Mutating a nanobody against a viral receiver domain protein

The target was the cyclic-phosphate processing Receiver domain-containing protein from Stanwilliamsviridae.

Target sequence: MRVWLDDLREAPDGWLWLTSSHAAINWLEWARMMNVHPQVWSFDHDLGGDDTSRIVVLWMCEHNFWPVECKVHSANPVGIEWLRGMIQRYAPEGTLK

Starting nanobody, numbered sequentially along the chain: DVQLVESGGGSVQAGGSLRLSCAASGRTSRIQAMAWFRQAPGKEREFVVAIMRIDGSPSYADSVKGRFTISVDNAKDTVYLQMNSLKPEDTAVYYCAAVVDWAKAEGYFDYWGLGTQVTVSS

The predicted pose of the binder on its target:
């Protein structure tokens, strides 16, 4: 399973496209219940309005439930640094790509 | 928006088999995932198996792996649960569930069927 979290840019073919932090967390709760880890998760930081993917990364930290691989595809340099820093610090070694 | 109707429940002896069906109707093209859950009397509802439309790979609870198989008939908008080597602990009401919109799927799933009873005698 490959997940694309972005409110504006369309997911690549064959990727699950999620457009808000709320949708992402609901999907993750479903995935955690089933013990299904995404193979790849690519994050945009800004998800429209006041919404960001930060709360999604915090959820992953709280539940210790991570994709096998995390990538960041944002154009927001502060957002990139925050997302990558949290993943680097708390996710299993080798998760951040 | 989506309705789910389970069928195929009944009584069998331990070691027997049953096949459950979940027929979906309404806006079925919007379904993103389907699952089976079960609830025995006095117990919490338990995950059995799920399948996502986009990748088609089922995920089974450990307690049913190797005994239960999910399959999908997209032409009939129907999901099946083949249950083999049934045990008394499989006795429960089995529920079908579906997700249409992940933003609205509070907790787990948007839509639930009314359930079908499975009883396994020792």
């Amino acid at each position: 399973m490959r997940v694309w979290l972005d409110d504006l840019r369309e997911a690549p073919d064959g990727w699950l496209w999620l457009t808000s932090s709320h949708a992402a967390i609901n999907w993750l709760e479903w995935a955690r219940m089933m013990n299904v880890h995404p193979q790849v998760w690519s994050f945009d930081h800004d998800l429209g309005g006041d919404d960001t993917s930060r709360i999604v990364v915090l959820w992953m930290c709280e539940h210790n439930f991570w994709p096998v691989e995390c990538k960041v595809h944002s154009a927001n340099p502060v957002g990139i640094e925050w997302l990558r820093g949290m993943i680097q610090r708390y996710a299993p070694e080798g998760t951040l790509k | 928006d989506v309705q789910l109707v389970e069928s195929g429940g009944g009584s069998v002896q331990a070691g027997g088999s049953l096949r459950l069906s979940c027929a979906a109707s309404g806006r079925t093209s919007r379904i993103q995932a389907m699952a089976w859950f079960r609830q025995a009397p006095g117990k919490e509802r338990e995950f059995v198996v799920a399948i996502m439309r986009i990748d088609g790979s089922p995920s089974y609870a450990d307690s049913v792996k190797g005994r239960f198989t999910i399959s999908v008939d997209n032409a009939k908008d129907t999901v099946y649960l083949q249950m083999n080597s049934l045990k008394p602990e499989d006795t429960a009401v089995y529920y079908c569930a579906a997700v249409v919109d992940w933003a609205k799927a509070e907790g787990y799933f948007d839509y639930w069927g009314l359930g079908t009873q499975v009883t396994v005698s020792s």

All structures and binding outcomes described here are computational predictions, and none was measured in an assay.

The first design, A50M, underperformed the starting nanobody in silico by a wide margin. Ala50, in CDR2, had sat against the target's Trp30 and Met34, and with methionine there the complex could not be modelled reliably. The longer side chain probably had no room against those residues. The starting nanobody remained the parent sequence, the best so far and the basis for the next mutation.

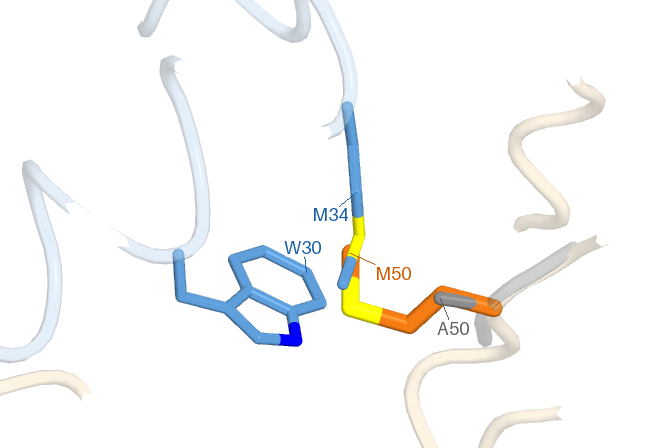
A50M laid onto the parent's pose beside target Trp30 and Met34, with the old side chain gray, the new one orange and target residues blue. Dashes in these pictures mark polar contacts in a single prediction; a bond that most other predictions lack is treated as absent in the text.

Y108L, in CDR3, outperformed the parent sequence in silico and was carried forward. Tyr108 had touched the target's Glu29 and Met33, whereas leucine kept Met33 and traded Glu29 for Trp30. The binder's Ile54 also picked up target Gly14. A wholly nonpolar side chain reaching the tryptophan plausibly suited this greasy stretch of helix.

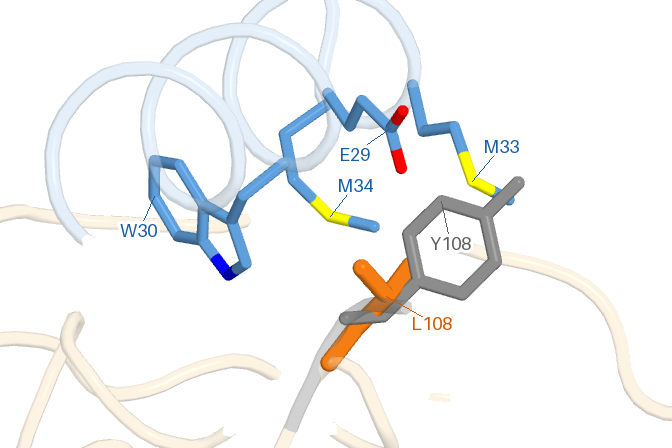
Y108L with target Glu29, Trp30, Met33 and Met34.

With W102M, the design underperformed badly in silico and gave no dependable pose. Trp102 in CDR3 had lain against the target's Leu18, Ala23, Trp27 and Trp30, with a backbone hydrogen bond to Asn26. Methionine is also hydrophobic, but a thin, flexible chain presumably could not replace the broad, rigid indole.

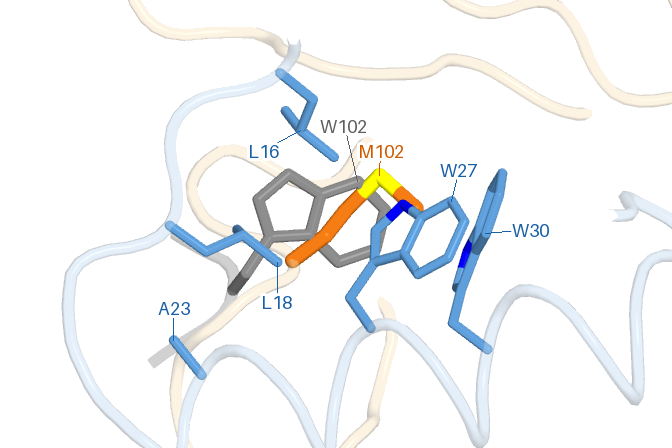
W102M laid onto the parent's pose among target Leu16, Leu18, Ala23, Trp27 and Trp30.

The pair S59K/K104R underperformed in silico. Ser59 in CDR2 had hydrogen-bonded to the backbone of target Met34 and Asn35, and lysine merely rested against Val36. In CDR3, Arg104 made a backbone hydrogen bond to target Asn26, where Lys104 had had no consistent contact. The binder's Leu108 gained Glu29, but Ala33 lost Trp30, and Phe37 and Phe109 lost Met34. Losing the serine's bonds may have loosened the interface, though the two mutations could not be separated.

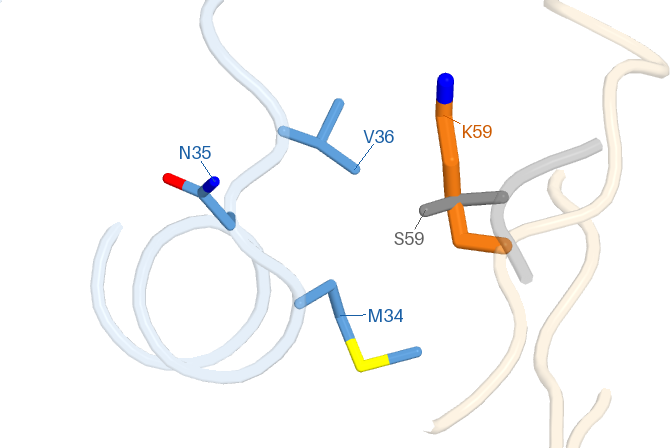
S59K with target Met34, Asn35 and Val36.

D55Y/S59K fell far short of the parent sequence in silico. Asp55 in CDR2 had touched the target's Met1, and Ser59 had held the backbone of Met34 and Asn35. No convincing complex emerged with both replaced. Since Lys59 had still allowed a pose in the previous design, the bulky tyrosine may have added to the damage, but it was not tested alone.

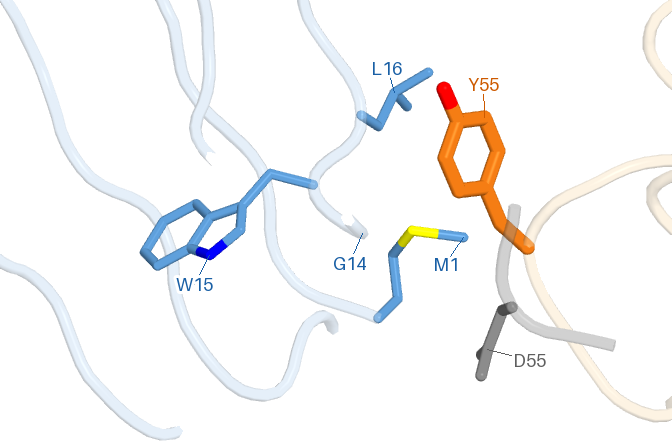
D55Y with target Met1, Gly14, Trp15 and Leu16.

Next came P58A, which underperformed in silico. Neither proline nor alanine at this CDR2 position made lasting contact with the target. Nevertheless, the binder's Ala33, Met52 and Asp55 lost Trp30, Trp27 and Met1 respectively, while Phe37 gained Met33 and Leu108 gained Glu29. Proline restricts the backbone, so it may have helped hold CDR2 in shape.

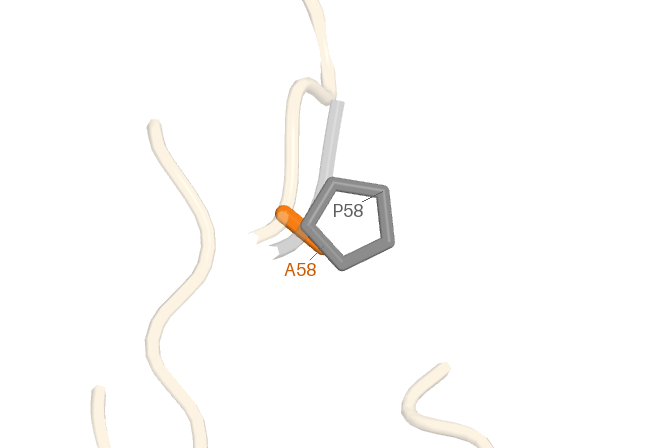
P58A, with no target residue near enough to be drawn.

K104P/A105L underperformed heavily in silico. Unlike the lysine, Pro104 engaged the target, making a backbone hydrogen bond to His22 and touching Asn26. Leu105, however, lost the faint contacts that alanine had made with those residues. The binder's Ala103 also gave up its backbone bond to His22, and Ile54 left Gly14, although Leu108 gained Glu29. The proline may have bent CDR3 unfavorably, but its effect was mixed with the leucine's.

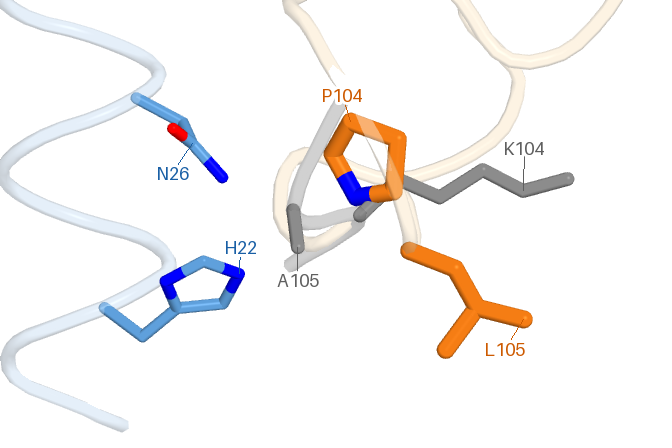
K104P/A105L with target His22 and Asn26.

K104H outperformed the parent sequence in silico and took its place. Lys104 had had no stable partner, and histidine only grazed the target's Asn26. So small a change in contacts did not explain the gain.

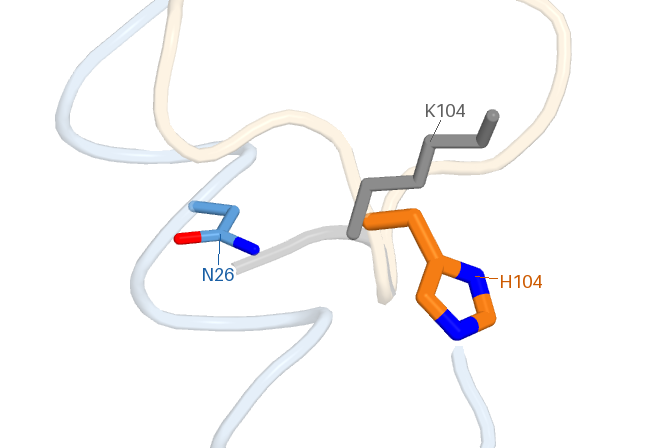
K104H with target Asn26.

For W102V/E106N, the result in silico was severe underperformance, with no trustworthy pose. Glu106 in CDR3 had only brushed the target's His22, whereas Trp102 had spanned Leu18, Ala23, Trp27 and Trp30. Valine could cover little of that surface. Given the earlier result with methionine, losing the tryptophan was the likelier cause.

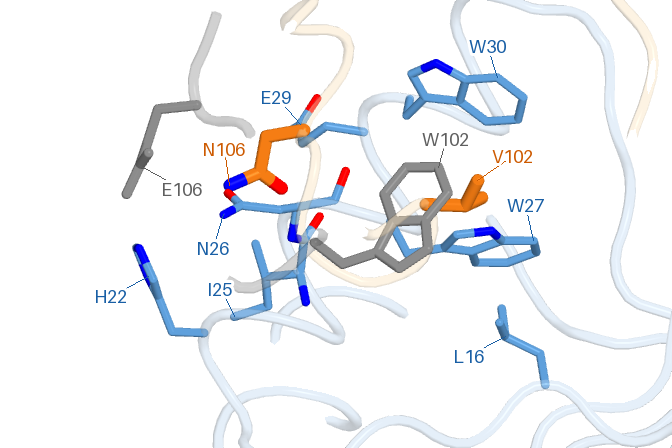
W102V/E106N laid onto the parent's pose with target Leu16, His22, Ile25, Asn26, Trp27, Glu29 and Trp30.

I54V/A105L outperformed in silico, and both mutations entered the parent sequence. Val54 in CDR2 kept the isoleucine's contacts with target Met1, Gly14, Trp15 and Leu16. Leu105 skimmed Asn26, as alanine had, and now Trp30 as well. The binder's Leu108 gained a backbone hydrogen bond to Trp30, while Asp55 lost Met1 and Ala103 lost its bond to His22. CDR3 may have settled better around Trp30, though neither mutation could be credited alone. That leucine was tolerated here also pointed toward the proline as the problem in K104P/A105L.

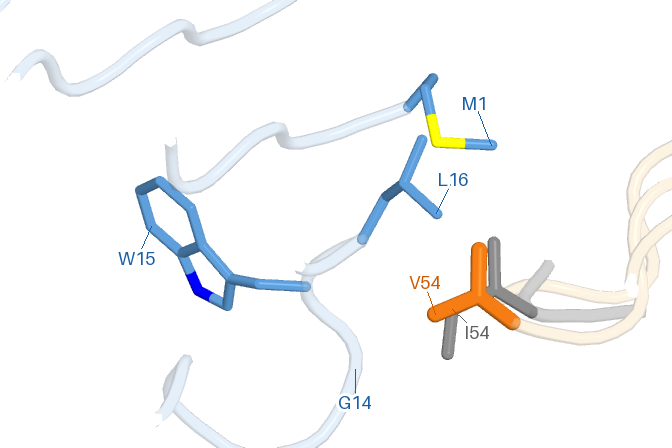
I54V with target Met1, Gly14, Trp15 and Leu16.

M52R underperformed drastically in silico, leaving the binder without a reliable placement. Met52 in CDR2 had nestled among the target's Met1, Leu16, Trp27 and Trp30. Arginine would have brought extra length and a charge into that nonpolar cluster, where shedding water was likely to be costly.

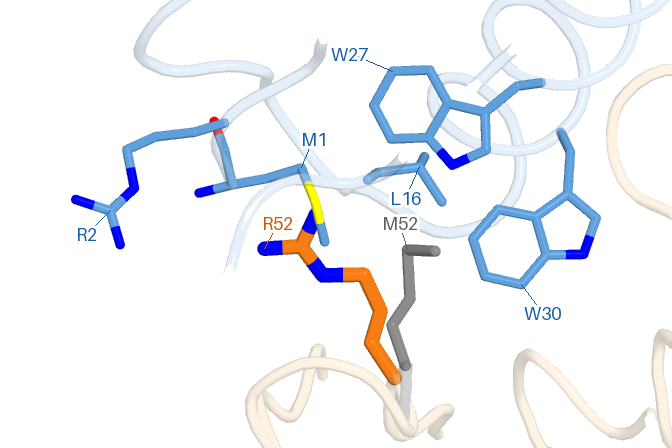
M52R laid onto the parent's pose among target Met1, Arg2, Leu16, Trp27 and Trp30.

The single mutation S59E also underperformed in silico, though less steeply. Like lysine before it, glutamate touched target Val36 and gave up the hydrogen bonds to the Met34 and Asn35 backbone. The binder's Ala50 lost Met34, while Ala103 regained its bond to His22. Since both charges behaved alike, the loss of serine's short reach to the backbone seemed to matter more than the sign of the charge.

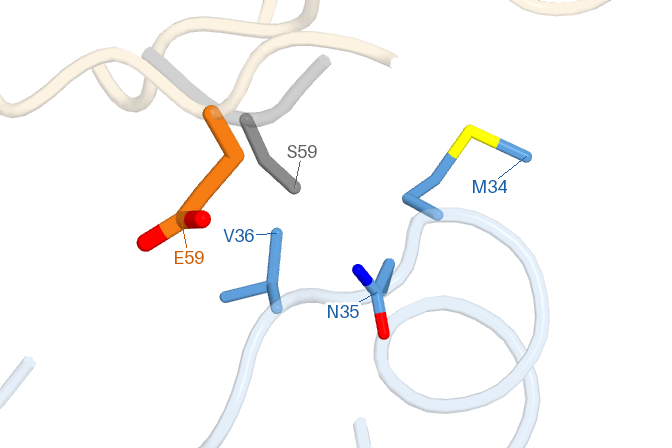
S59E with target Met34, Asn35 and Val36.

L105F/F109L landed well below the parent sequence in silico, a large drop. Phe109 in CDR3 had covered the target's Trp30 and Met34, but leucine scarcely reached Trp30. Phe105 leaned on His22, where leucine had skimmed Asn26 and Trp30, and the binder's Ala103 gained Ala23. Meanwhile Phe37 lost Met34, Met52 lost Trp27, and Ser59 lost its bond to Met34. Together, the mutations appeared to shift contact toward the start of the target helix at the expense of its hydrophobic end.

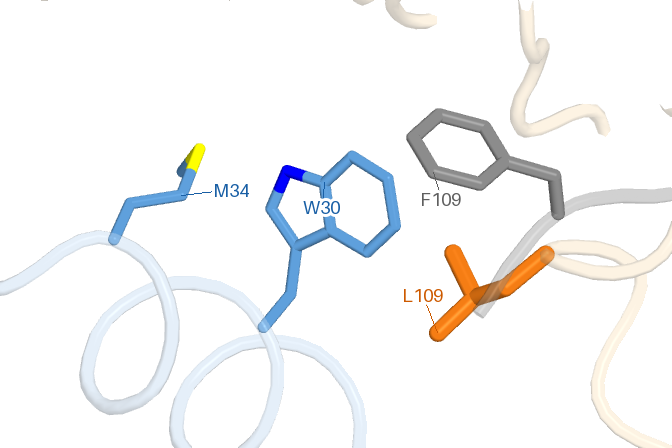
F109L with target Trp30 and Met34.

L108F performed about level with the parent sequence in silico, so leucine stayed. Phenylalanine kept the contacts with target Trp30 and Met33 and the backbone hydrogen bond to Trp30, and added Glu29 and Met34. The position evidently had room for a ring, but the extra contact brought no predicted benefit.

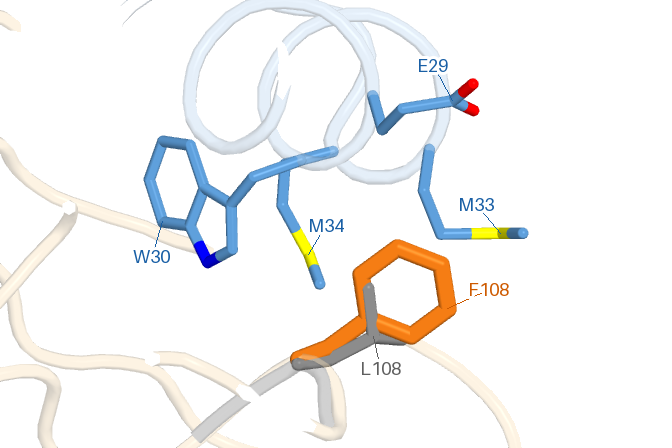
L108F with target Glu29, Trp30, Met33 and Met34.

In silico, S59T/V99I underperformed by a long way. Despite its hydroxyl, threonine did not reproduce serine's bonds to the target backbone and instead touched Val36. Ile99 in CDR3 met target Trp30, as valine had. The binder's Ala33, Ala50 and Met52 lost Trp30, Met34 and Trp27 respectively, while Leu108 gained Met34 and Ala103 bonded to His22. Either added methyl group could have disturbed a close fit.

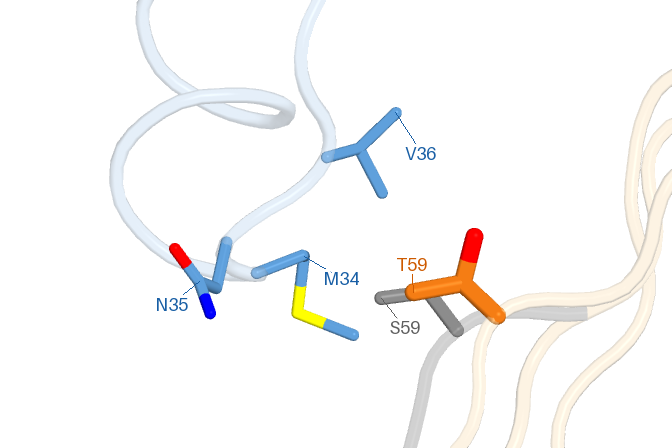
S59T with target Met34, Asn35 and Val36.

Combining L108V/F109L gave a design that greatly underperformed in silico. Val108 kept target Met33 but lost both its contact and its backbone bond with Trp30. Leu109 kept Trp30 but lost Met34, and the binder's Leu105 moved closer to Asn26. Shrinking both neighbors probably left the hydrophobic face of the helix poorly covered.

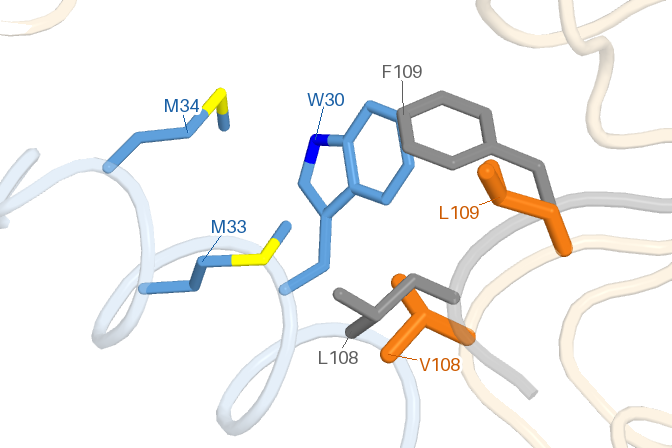
L108V/F109L with target Trp30, Met33 and Met34.

A33G, in CDR1, underperformed sharply in silico. Alanine's methyl group had touched target Trp30, and glycine made no regular contact. The binder's Asp55 regained Met1 and Ala103 regained its bond to His22, but these did not compensate. Removing the methyl may have left a gap beside the tryptophan and made the backbone more flexible.

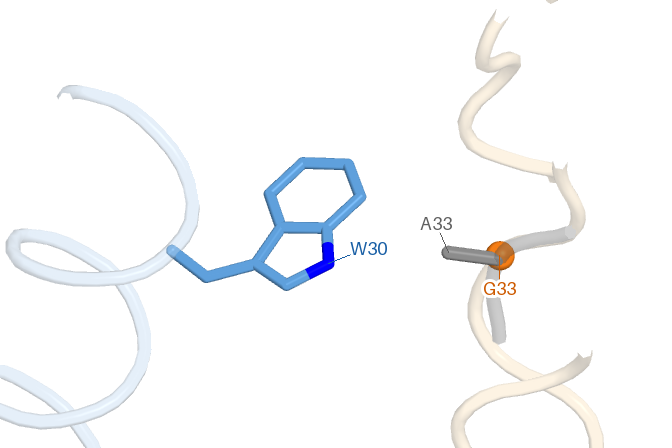
A33G with target Trp30.

V99K underperformed the parent sequence in silico. Valine had sat against target Trp30, which lysine only brushed. The binder's Ala50 lost Trp30 and Met34, and Met52 lost Trp27, while Ala103 made backbone bonds to His22 and Asn26 and Leu105 closed on Asn26. A long, charged side chain seemed to unsettle the nonpolar core, and the new polar contacts did not make up for it.

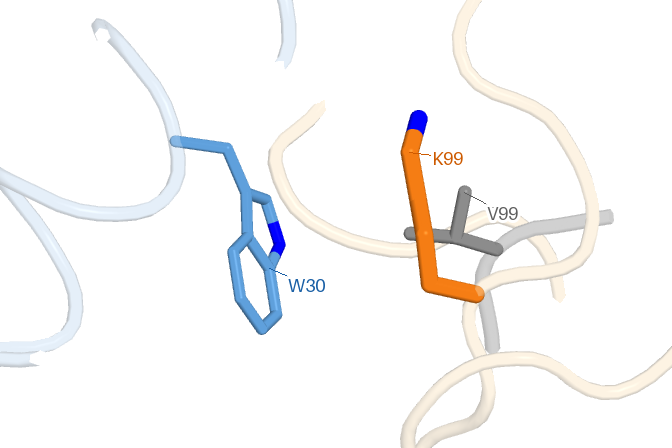
V99K with target Trp30.

The best design overall was therefore the one produced by I54V/A105L, carrying I54V/K104H/A105L/Y108L relative to the start. It far outperformed the starting nanobody in silico, and its interface was predicted with confidence.

Final sequence: DVQLVESGGGSVQAGGSLRLSCAASGRTSRIQAMAWFRQAPGKEREFVVAIMRVDGSPSYADSVKGRFTISVDNAKDTVYLQMNSLKPEDTAVYYCAAVVDWAHLEGLFDYWGLGTQVTVSS

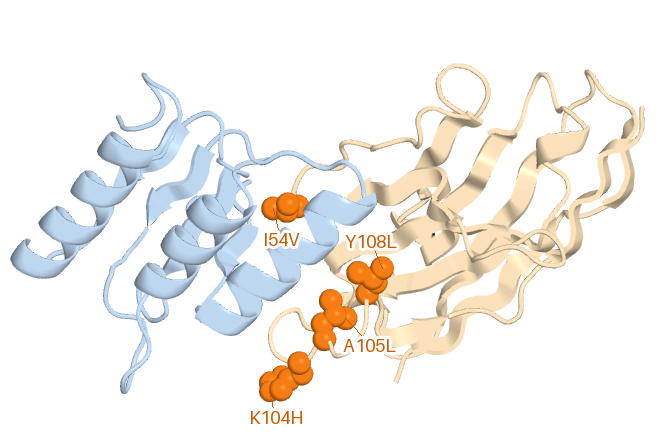
The final complex, with the target pale blue, the binder pale orange and the side chains that differ from the start as orange spheres.

Taken together, the predictions favored a close, nonpolar fit around the target's Trp30 and its neighbors Trp27, Met33 and Met34. On the binder, that meant tryptophan at 102, methionine at 52, and small alanines at 33 and 50, with valine at 99. Leucine or phenylalanine served at 108. Phenylalanine was favored at 109, although it was only ever replaced alongside another mutation, and the framework residues Phe37 and Phe47 completed the cover over Met34.

Around this core, the predictions favored serine at 59 for hydrogen bonds to the target's Met34 and Asn35 backbone, and proline at 58, probably for loop shape. Valine at 54, against the target's Met1 and Gly14 to Leu16, and leucine at 105 were favored as a pair, and histidine at 104 helped for reasons the contacts did not reveal. The changes to avoid, by these predictions, were charges at 52 or 99, added bulk at 50, loss of the methyl at 33, smaller side chains at 102 or at 108 and 109 together, and replacement of Ser59. Extra contacts toward the target's His22 and Asn26 did not rescue any design that had loosened its hold around Trp30 and Met34.